User: The target is the pyrroline-5-carboxylate reductase catalytic N-terminal domain-containing protein from Chryseobacterium.

Target sequence: MIENAVKQSDVIIIATPPTAILEIIEKMGDVSGKVIIDATNSIGKNPEPYQTVYHVLSDKTDAEIVKCFNTTGFENMLNPIYNGEAIDMFMAGESEEAKAIALQLSTDAGFGSCIDFGKSDKVELLEKFALSWINLAIMQGHGRNLAFKVVRR

Starting minibinder: MSDYEAENRRSLREALSGRGEAGRFRRADGIRVVLIPYSDDPEYREEGRALYRALVRRAEREAEREARR

Co-folded model of the target and the binder:
Amino acid sequence: MIENAVKQSDVIIIATPPTAILEIIEKMGDVSGKVIIDATNSIGKNPEPYQTVYHVLSDKTDAEIVKCFNTTGFENMLNPIYNGEAIDMFMAGESEEAKAIALQLSTDAGFGSCIDFGKSDKVELLEKFALSWINLAIMQGHGRNLAFKVVRR
Amino acid sequence: MSDYEAENRRSLREALSGRGEAGRFRRADGIRVVLIPYSDDPEYREEGRALYRALVRRAEREAEREARR
Repeated sequence: MIENAVKQSDVIIIATPPTAILEIIEKMGDVSGKVIIDATNSIGKNPEPYQTVYHVLSDKTDAEIVKCFNTTGFENMLNPIYNGEAIDMFMAGESEEAKAIALQLSTDAGFGSCIDFGKSDKVELLEKFALSWINLAIMQGHGRNLAFKVVRR
Repeated sequence: MSDYEAENRRSLREALSGRGEAGRFRRADGIRVVLIPYSDDPEYREEGRALYRALVRRAEREAEREARR
């Protein structure tokens, strides 16, 4: 039962279709003091009138919210290492507490970092960034063993 | 990396990928994590896989529209 699982958890990752979010919020029950990670992408259909699940969660709950884990395909989640180097994960949102958790989980999973995209006004940009991966890997036919890493000099 | 740390990493990766039976994961520091899939979609019973498939289906539809140009 979702409510009992949520009650026994500190961090909740939402990986449902975006349009199910209102039902999920109701089933989760009390999320005070918890961190919620929005791993969804509202591409093609969004939870009207909200543009993204992040915005629904921010408006409807008192949890600490971050968007993360939405920017790459399952192959890269299973193995984020390319040629001996870890690729990056990305996040956006208003909560520094939630961002710290997203970074910890990204590091636990073996990503090189979890790069901060900015605040809530960058959440839709981060979904467009995820769409850019889909465009390259799928639409332009480059293949799913493709990923993003921020390189610096 | 200890066997414990390697197993935790594998479990977390499987949860995040939507390919495992991840529902709950506990970090070594005691933080408890749950992943919530949408259970009404048979593909979604595999935790997050339906989200991924929805993104792929959208990308395929976008490619079809662009091909008509």

Model: All the structures and binding effects discussed here come from computational prediction, not laboratory measurement.

User: L35 lies in the binder's second strand, and its contacts are unknown because the starting design has no reliable placement on the target. Does L35V leave binding intact?

Model: Yes, and it is predicted to improve it. The binder now has a defined position, with V35 against I13 in a target strand. Valine's branched side chain favors strand geometry, which may help the two strands pair. This mutant becomes the parent sequence.

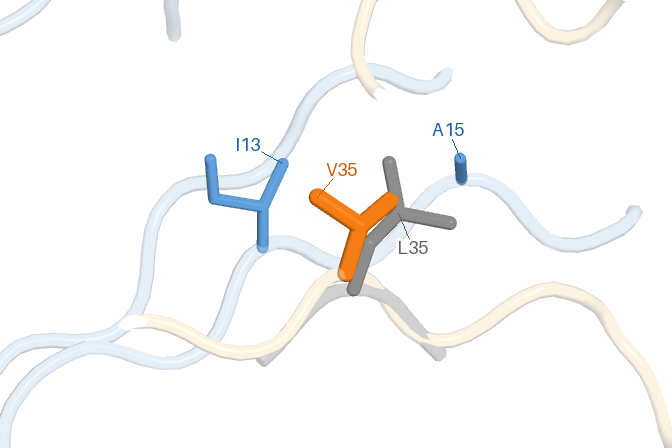
L35V near target I13 and A15, with the old side chain in gray, the new one in orange and the target's residues in blue. The close-ups each come from a single predicted structure, whose polar contacts are dashed; some don't hold up in repeat predictions, and the text doesn't count them.

User: F25, in the binder's first strand, just grazes target L105. How should F25N rank against the parent sequence?

Model: Below it, by the prediction. The binder can no longer be placed with confidence. So light a contact hardly explains that, though the aromatic ring may support the binder's own fold in a way a small polar group cannot. F25 stays.

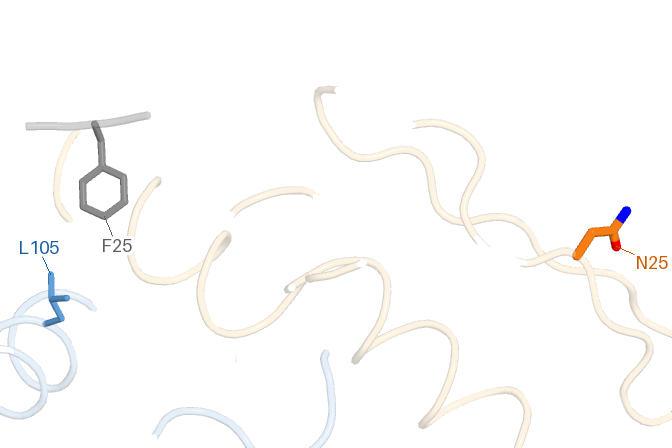
F25N near target L105, with the mutant laid onto the earlier design's pose.

User: Neither E47 nor R58, both in the binder's second helix, holds a lasting contact with the target. Would you keep E47Q+R58H or drop it?

Model: Keep it; predicted binding improves greatly. Q47 hydrogen-bonds to the backbone of target T72 and F74 and rests against G73 and F74. H58 lies against target D108 and hydrogen-bonds to its side chain and backbone.

The binder also shifts: its Y44 reaches target T16 and P18, its E46 meets F74, and its R9 lets go of T107, D108 and A109. Glutamine can donate hydrogen bonds where glutamate cannot, and histidine may suit the distance to D108, but the gain can't be assigned to either alone. Both enter the parent sequence.

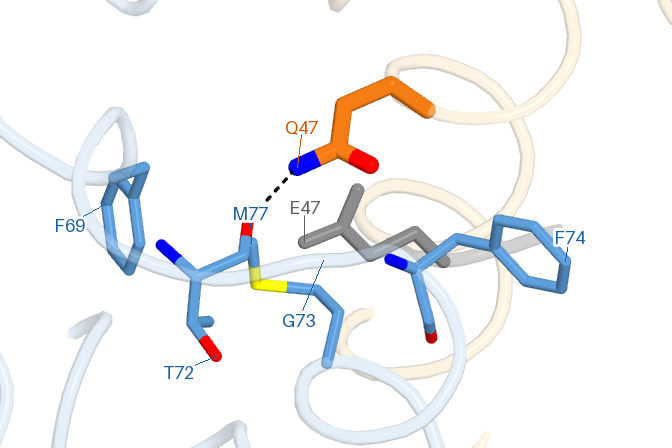
E47Q with target F69, T72, G73, F74 and M77, the old binder laid onto the new pose.

User: Y38, in the binder's second strand, makes no persistent target contact. Tell me whether Y38L affects binding.

Model: It doesn't appear to in the prediction. L38 also stays clear of the target, which probably explains the indifference, although binder Y44 picks up target K45. The parent sequence keeps Y38.

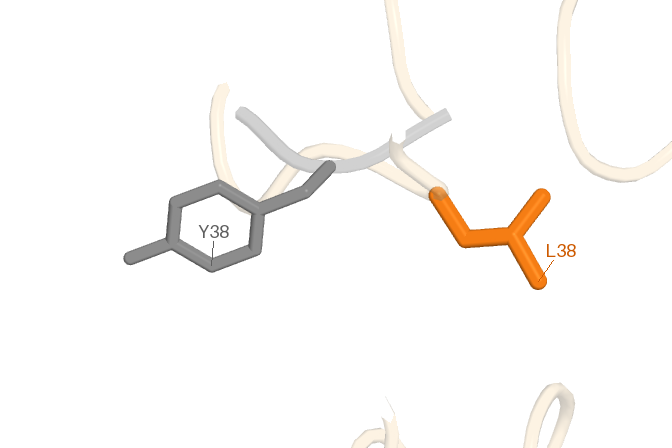
Y38L, with no target residue close enough to be drawn.

User: Next door, binder P37 brushes target A15. Does P37I leave binding intact?

Model: Yes, and the model favors it. I37 touches target A15 and T16 only lightly, so contacts explain little. Proline restricts the backbone and lacks an amide hydrogen, so isoleucine may allow a more regular strand. P37I is carried forward.

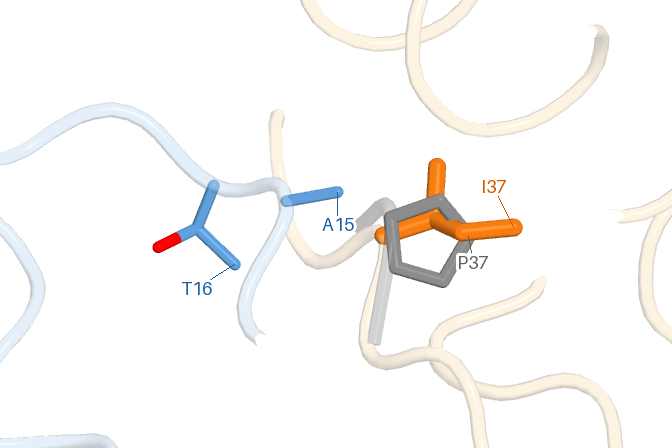
P37I beside target A15 and T16.

User: With I37 in place, binder Y38 lies against target T16, E23 and I24 and hydrogen-bonds to E23. How should Y38L rank against the parent sequence now?

Model: Level with it, as modelled. L38 gives up the hydrogen bond and settles against target I2 and I24. Hydrophobic contact may make up for the loss, or the position may simply matter little. Y38 stays.

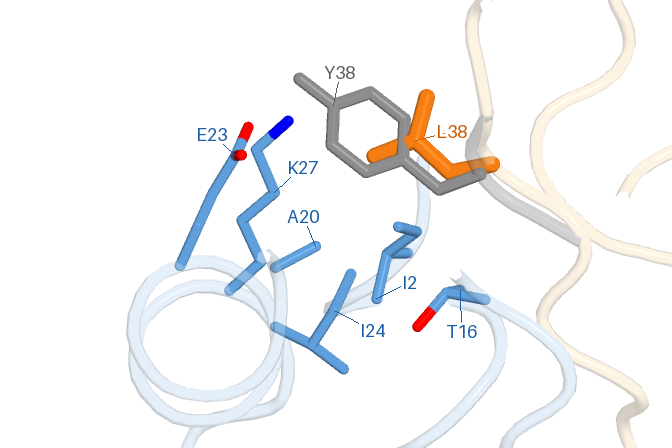
Y38L among target I2, T16, A20, E23, I24 and K27.

User: Binder F25 still skims target L105, and V35 sits against I13. Would you keep F25K+V35L or drop it?

Model: Drop it; predicted binding suffers. K25 has no lasting target contact, while L35 still meets I13. Binder E21 loses target I2 and binder R24 loses A5 and Q8, although binder I31 gains V11 and binder Y38 gains I2 and K27. Either mutation could be responsible: the earlier mutants favor phenylalanine at 25 and valine at 35, and this one removes both.

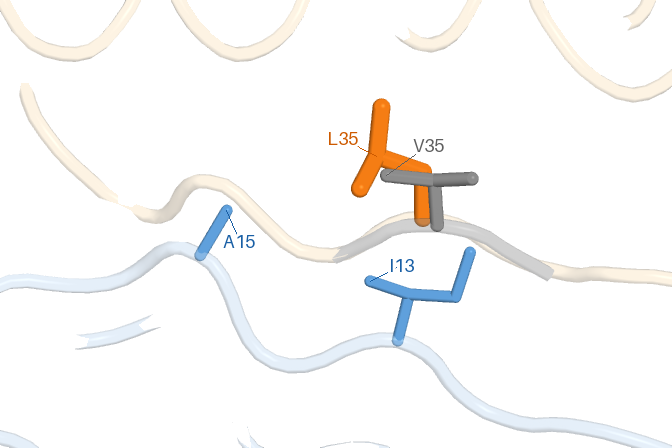
V35L beside target I13 and A15.

User: G20, in the binder's first strand, has no regular contact with the target. Tell me whether G20L affects binding.

Model: It seems to: computed binding improves. L20 nestles against target I2 and I24, while binder E21 leaves I2 and binder Y44 leaves P18. Leucine probably covers a hydrophobic patch that glycine, with no side chain, cannot. G20L joins the parent sequence.

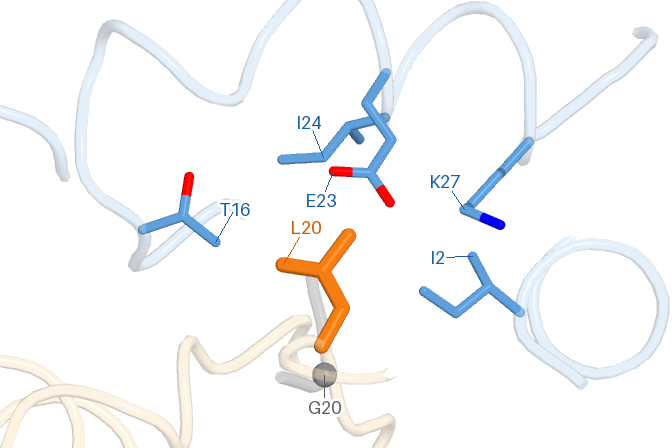
G20L with target I2, T16, E23, I24 and K27, the old binder laid onto the new pose.

User: A54, in the binder's second helix, rests against target A109. Does A54D leave binding intact?

Model: No, it is predicted to impair binding. D54 still meets A109, but binder R57 loses its hydrogen bond to the target's L78 backbone, and binder I36 loses I2. A new hydrogen bond from binder R27 to target Q104 doesn't make up for it. Aspartate is larger than alanine and charged, and either feature could be unwelcome in this nonpolar spot. A54 stays.

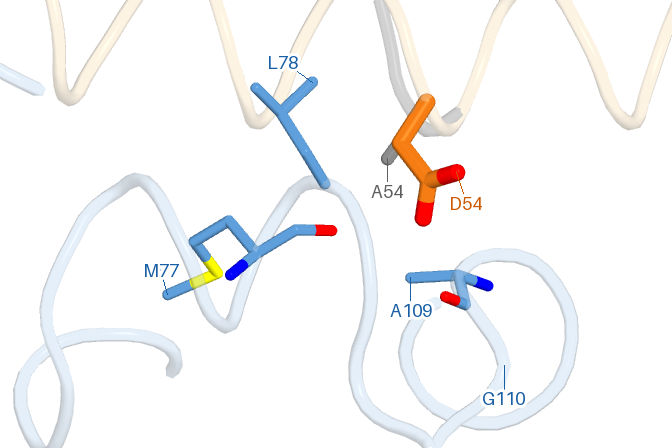
A54D among target M77, L78, A109 and G110.

User: D3, in a binder loop, has no stable target contact, and I31, in the second strand, lightly touches target D10, V11, I101 and Q104. How should D3E+I31L rank against the parent sequence?

Model: Level with it in predicted binding. E3 remains off the interface, and L31 sits more firmly against target D10, V11 and I101. Both mutations preserve the side chain's character, which may be why little changes. Neither is carried forward.

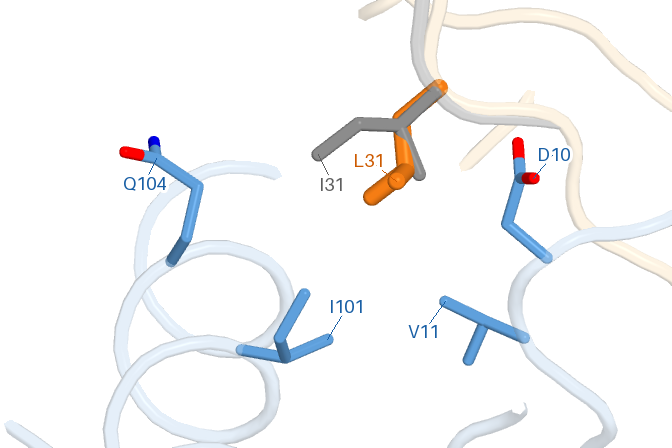
I31L with target D10, V11, I101 and Q104.

User: Back to binder A54, which lies against target A109. Would you keep A54I or drop it?

Model: Drop it; modelled binding suffers. I54 keeps the A109 contact and binder Y44 regains target P18, but the hydrogen bond from binder R57 to the L78 backbone disappears again. Since a charged and a hydrophobic replacement both do this, size is the likelier problem: alanine probably lets the helix lie close to the target.

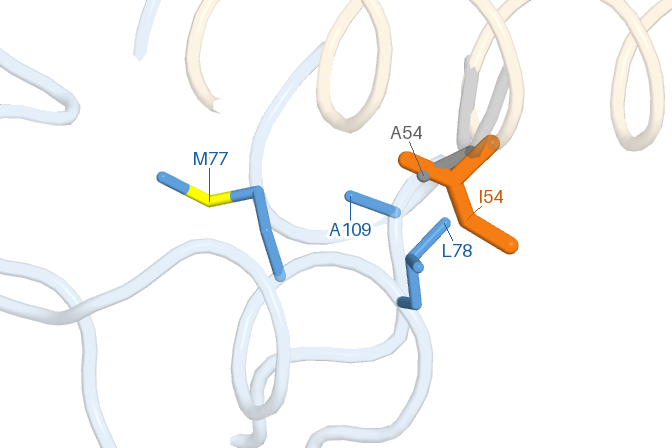
A54I among target M77, L78 and A109.

User: Y44, in the binder's second helix, leans on target T16 and P17. Tell me whether Y44I affects binding.

Model: It doesn't appear to, going by the model. I44 touches the same loop residues, while binder E43 gains a salt bridge with target R144 and binder A50 meets M77. This contact apparently needs neither the ring nor the hydroxyl. The parent sequence retains Y44.

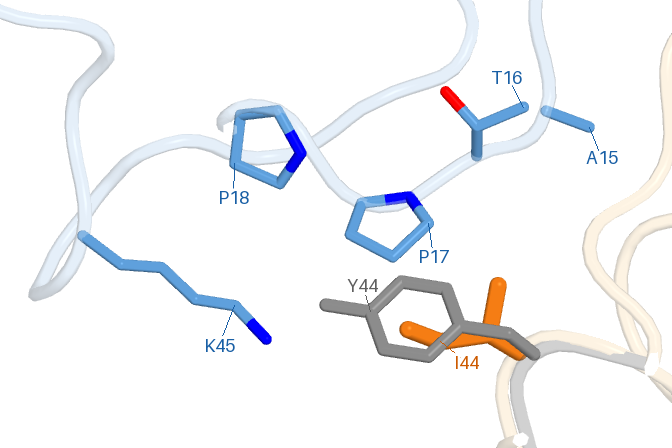
Y44I with target A15, T16, P17, P18 and K45.

User: A22, in the binder's first strand, grazes target A5, and binder Y38 now rests on T16 and P17. Does A22P+Y38N leave binding intact?

Model: Yes, predicted binding is essentially untouched. P22 fits against target I2 and A5, and N38 keeps T16 and P17. Opposing effects could cancel, but together with Y38L this suggests position 38 is tolerant. The parent sequence is unchanged.

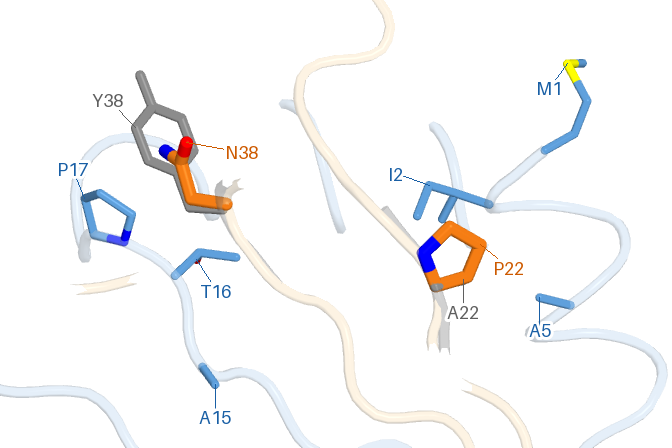
Y38N and A22P with target M1, I2, A5, A15, T16 and P17.

User: L16, in the binder's first helix, doesn't consistently reach the target. How should L16H rank against the parent sequence?

Model: The prediction puts them level. H16 only brushes target E23, probably too marginally to matter. L16 stays.

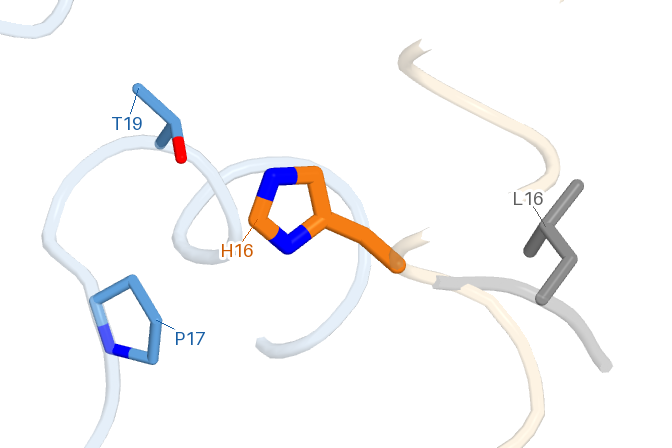
L16H near target P17 and T19, the old binder laid onto the new pose.

User: Binder I31 still has its light contacts with target D10, V11, I101 and Q104. Would you keep I31L on its own or drop it?

Model: Either way; predicted binding doesn't shift. L31 again sits closer against target D10, V11 and I101 without a benefit, so this site seems to accept either hydrophobic shape. The parent sequence keeps I31.

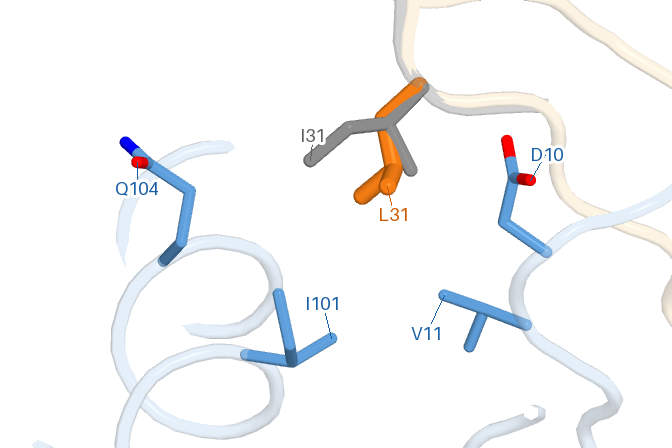
I31L beside target D10, V11, I101 and Q104.

User: I36, in the binder's second strand, contacts target I2, I12, I24 and M28, and its backbone hydrogen-bonds to those of I13 and A15. Tell me whether I36V affects binding.

Model: It doesn't appear to in the model. V36 preserves the backbone bonds while its side chain touches target I14 and T16 instead. The strand pairing may matter more than which neighbors the side chain reaches. I36 stays.

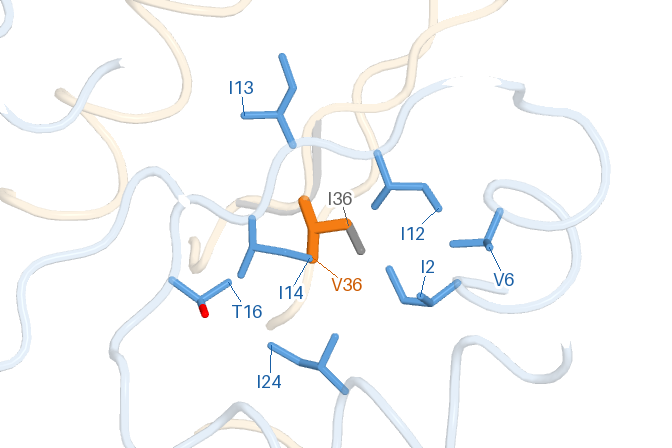
I36V among target I2, V6, I12, I13, I14, T16 and I24.

User: Which design is best overall?

Model: The one carrying G20L+L35V+P37I+E47Q+R58H. It is predicted to bind far better than the start, with a confidently modelled interface.

Final sequence: MSDYEAENRRSLREALSGRLEAGRFRRADGIRVVVIIYSDDPEYREQGRALYRALVRHAEREAEREARR

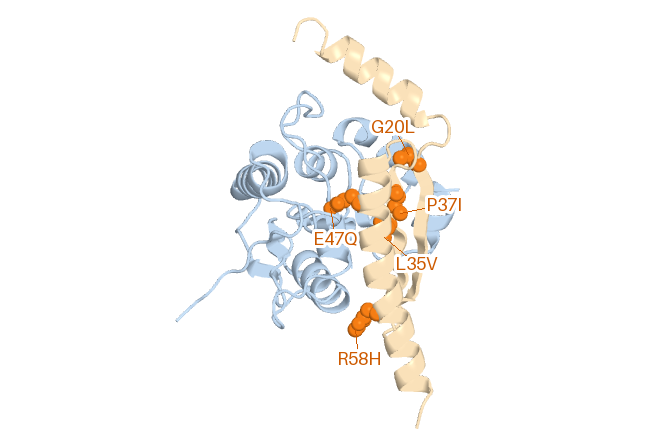
The final complex, with the target in pale blue, the binder in pale orange and the side chains that differ from the start as orange spheres.

User: What does this target want from a binder?

Model: The predictions favor a strand that pairs with the target's D10 to A15 stretch, through the backbones of binder R32, V34 and I36. Branched hydrophobic residues suit positions 33 to 37, with valine preferred to leucine at 35 and isoleucine to proline at 37. Leucine at binder position 20 covers target I2 and I24. Around these, binder R32 and R27 form salt bridges with target D10 and D108, and R24 hydrogen-bonds to Q8, though none of those arginines is tested by mutation.

The binder's second helix supplies another contact surface. The predictions favor Q47 and H58 as a pair, hydrogen-bonding to the target's T72 and F74 backbone and to D108. Between them, nonpolar binder A50, L51 and L55 cover target F69, F74, M77, L78, L105 and A109, and position 54 appears to need a residue as small as alanine.

They argue against larger side chains at binder position 54 and against trading F25 for a polar residue, although only asparagine is tested alone there. Binder positions 16, 31, 38 and 44 accept the replacements tried with no predicted gain.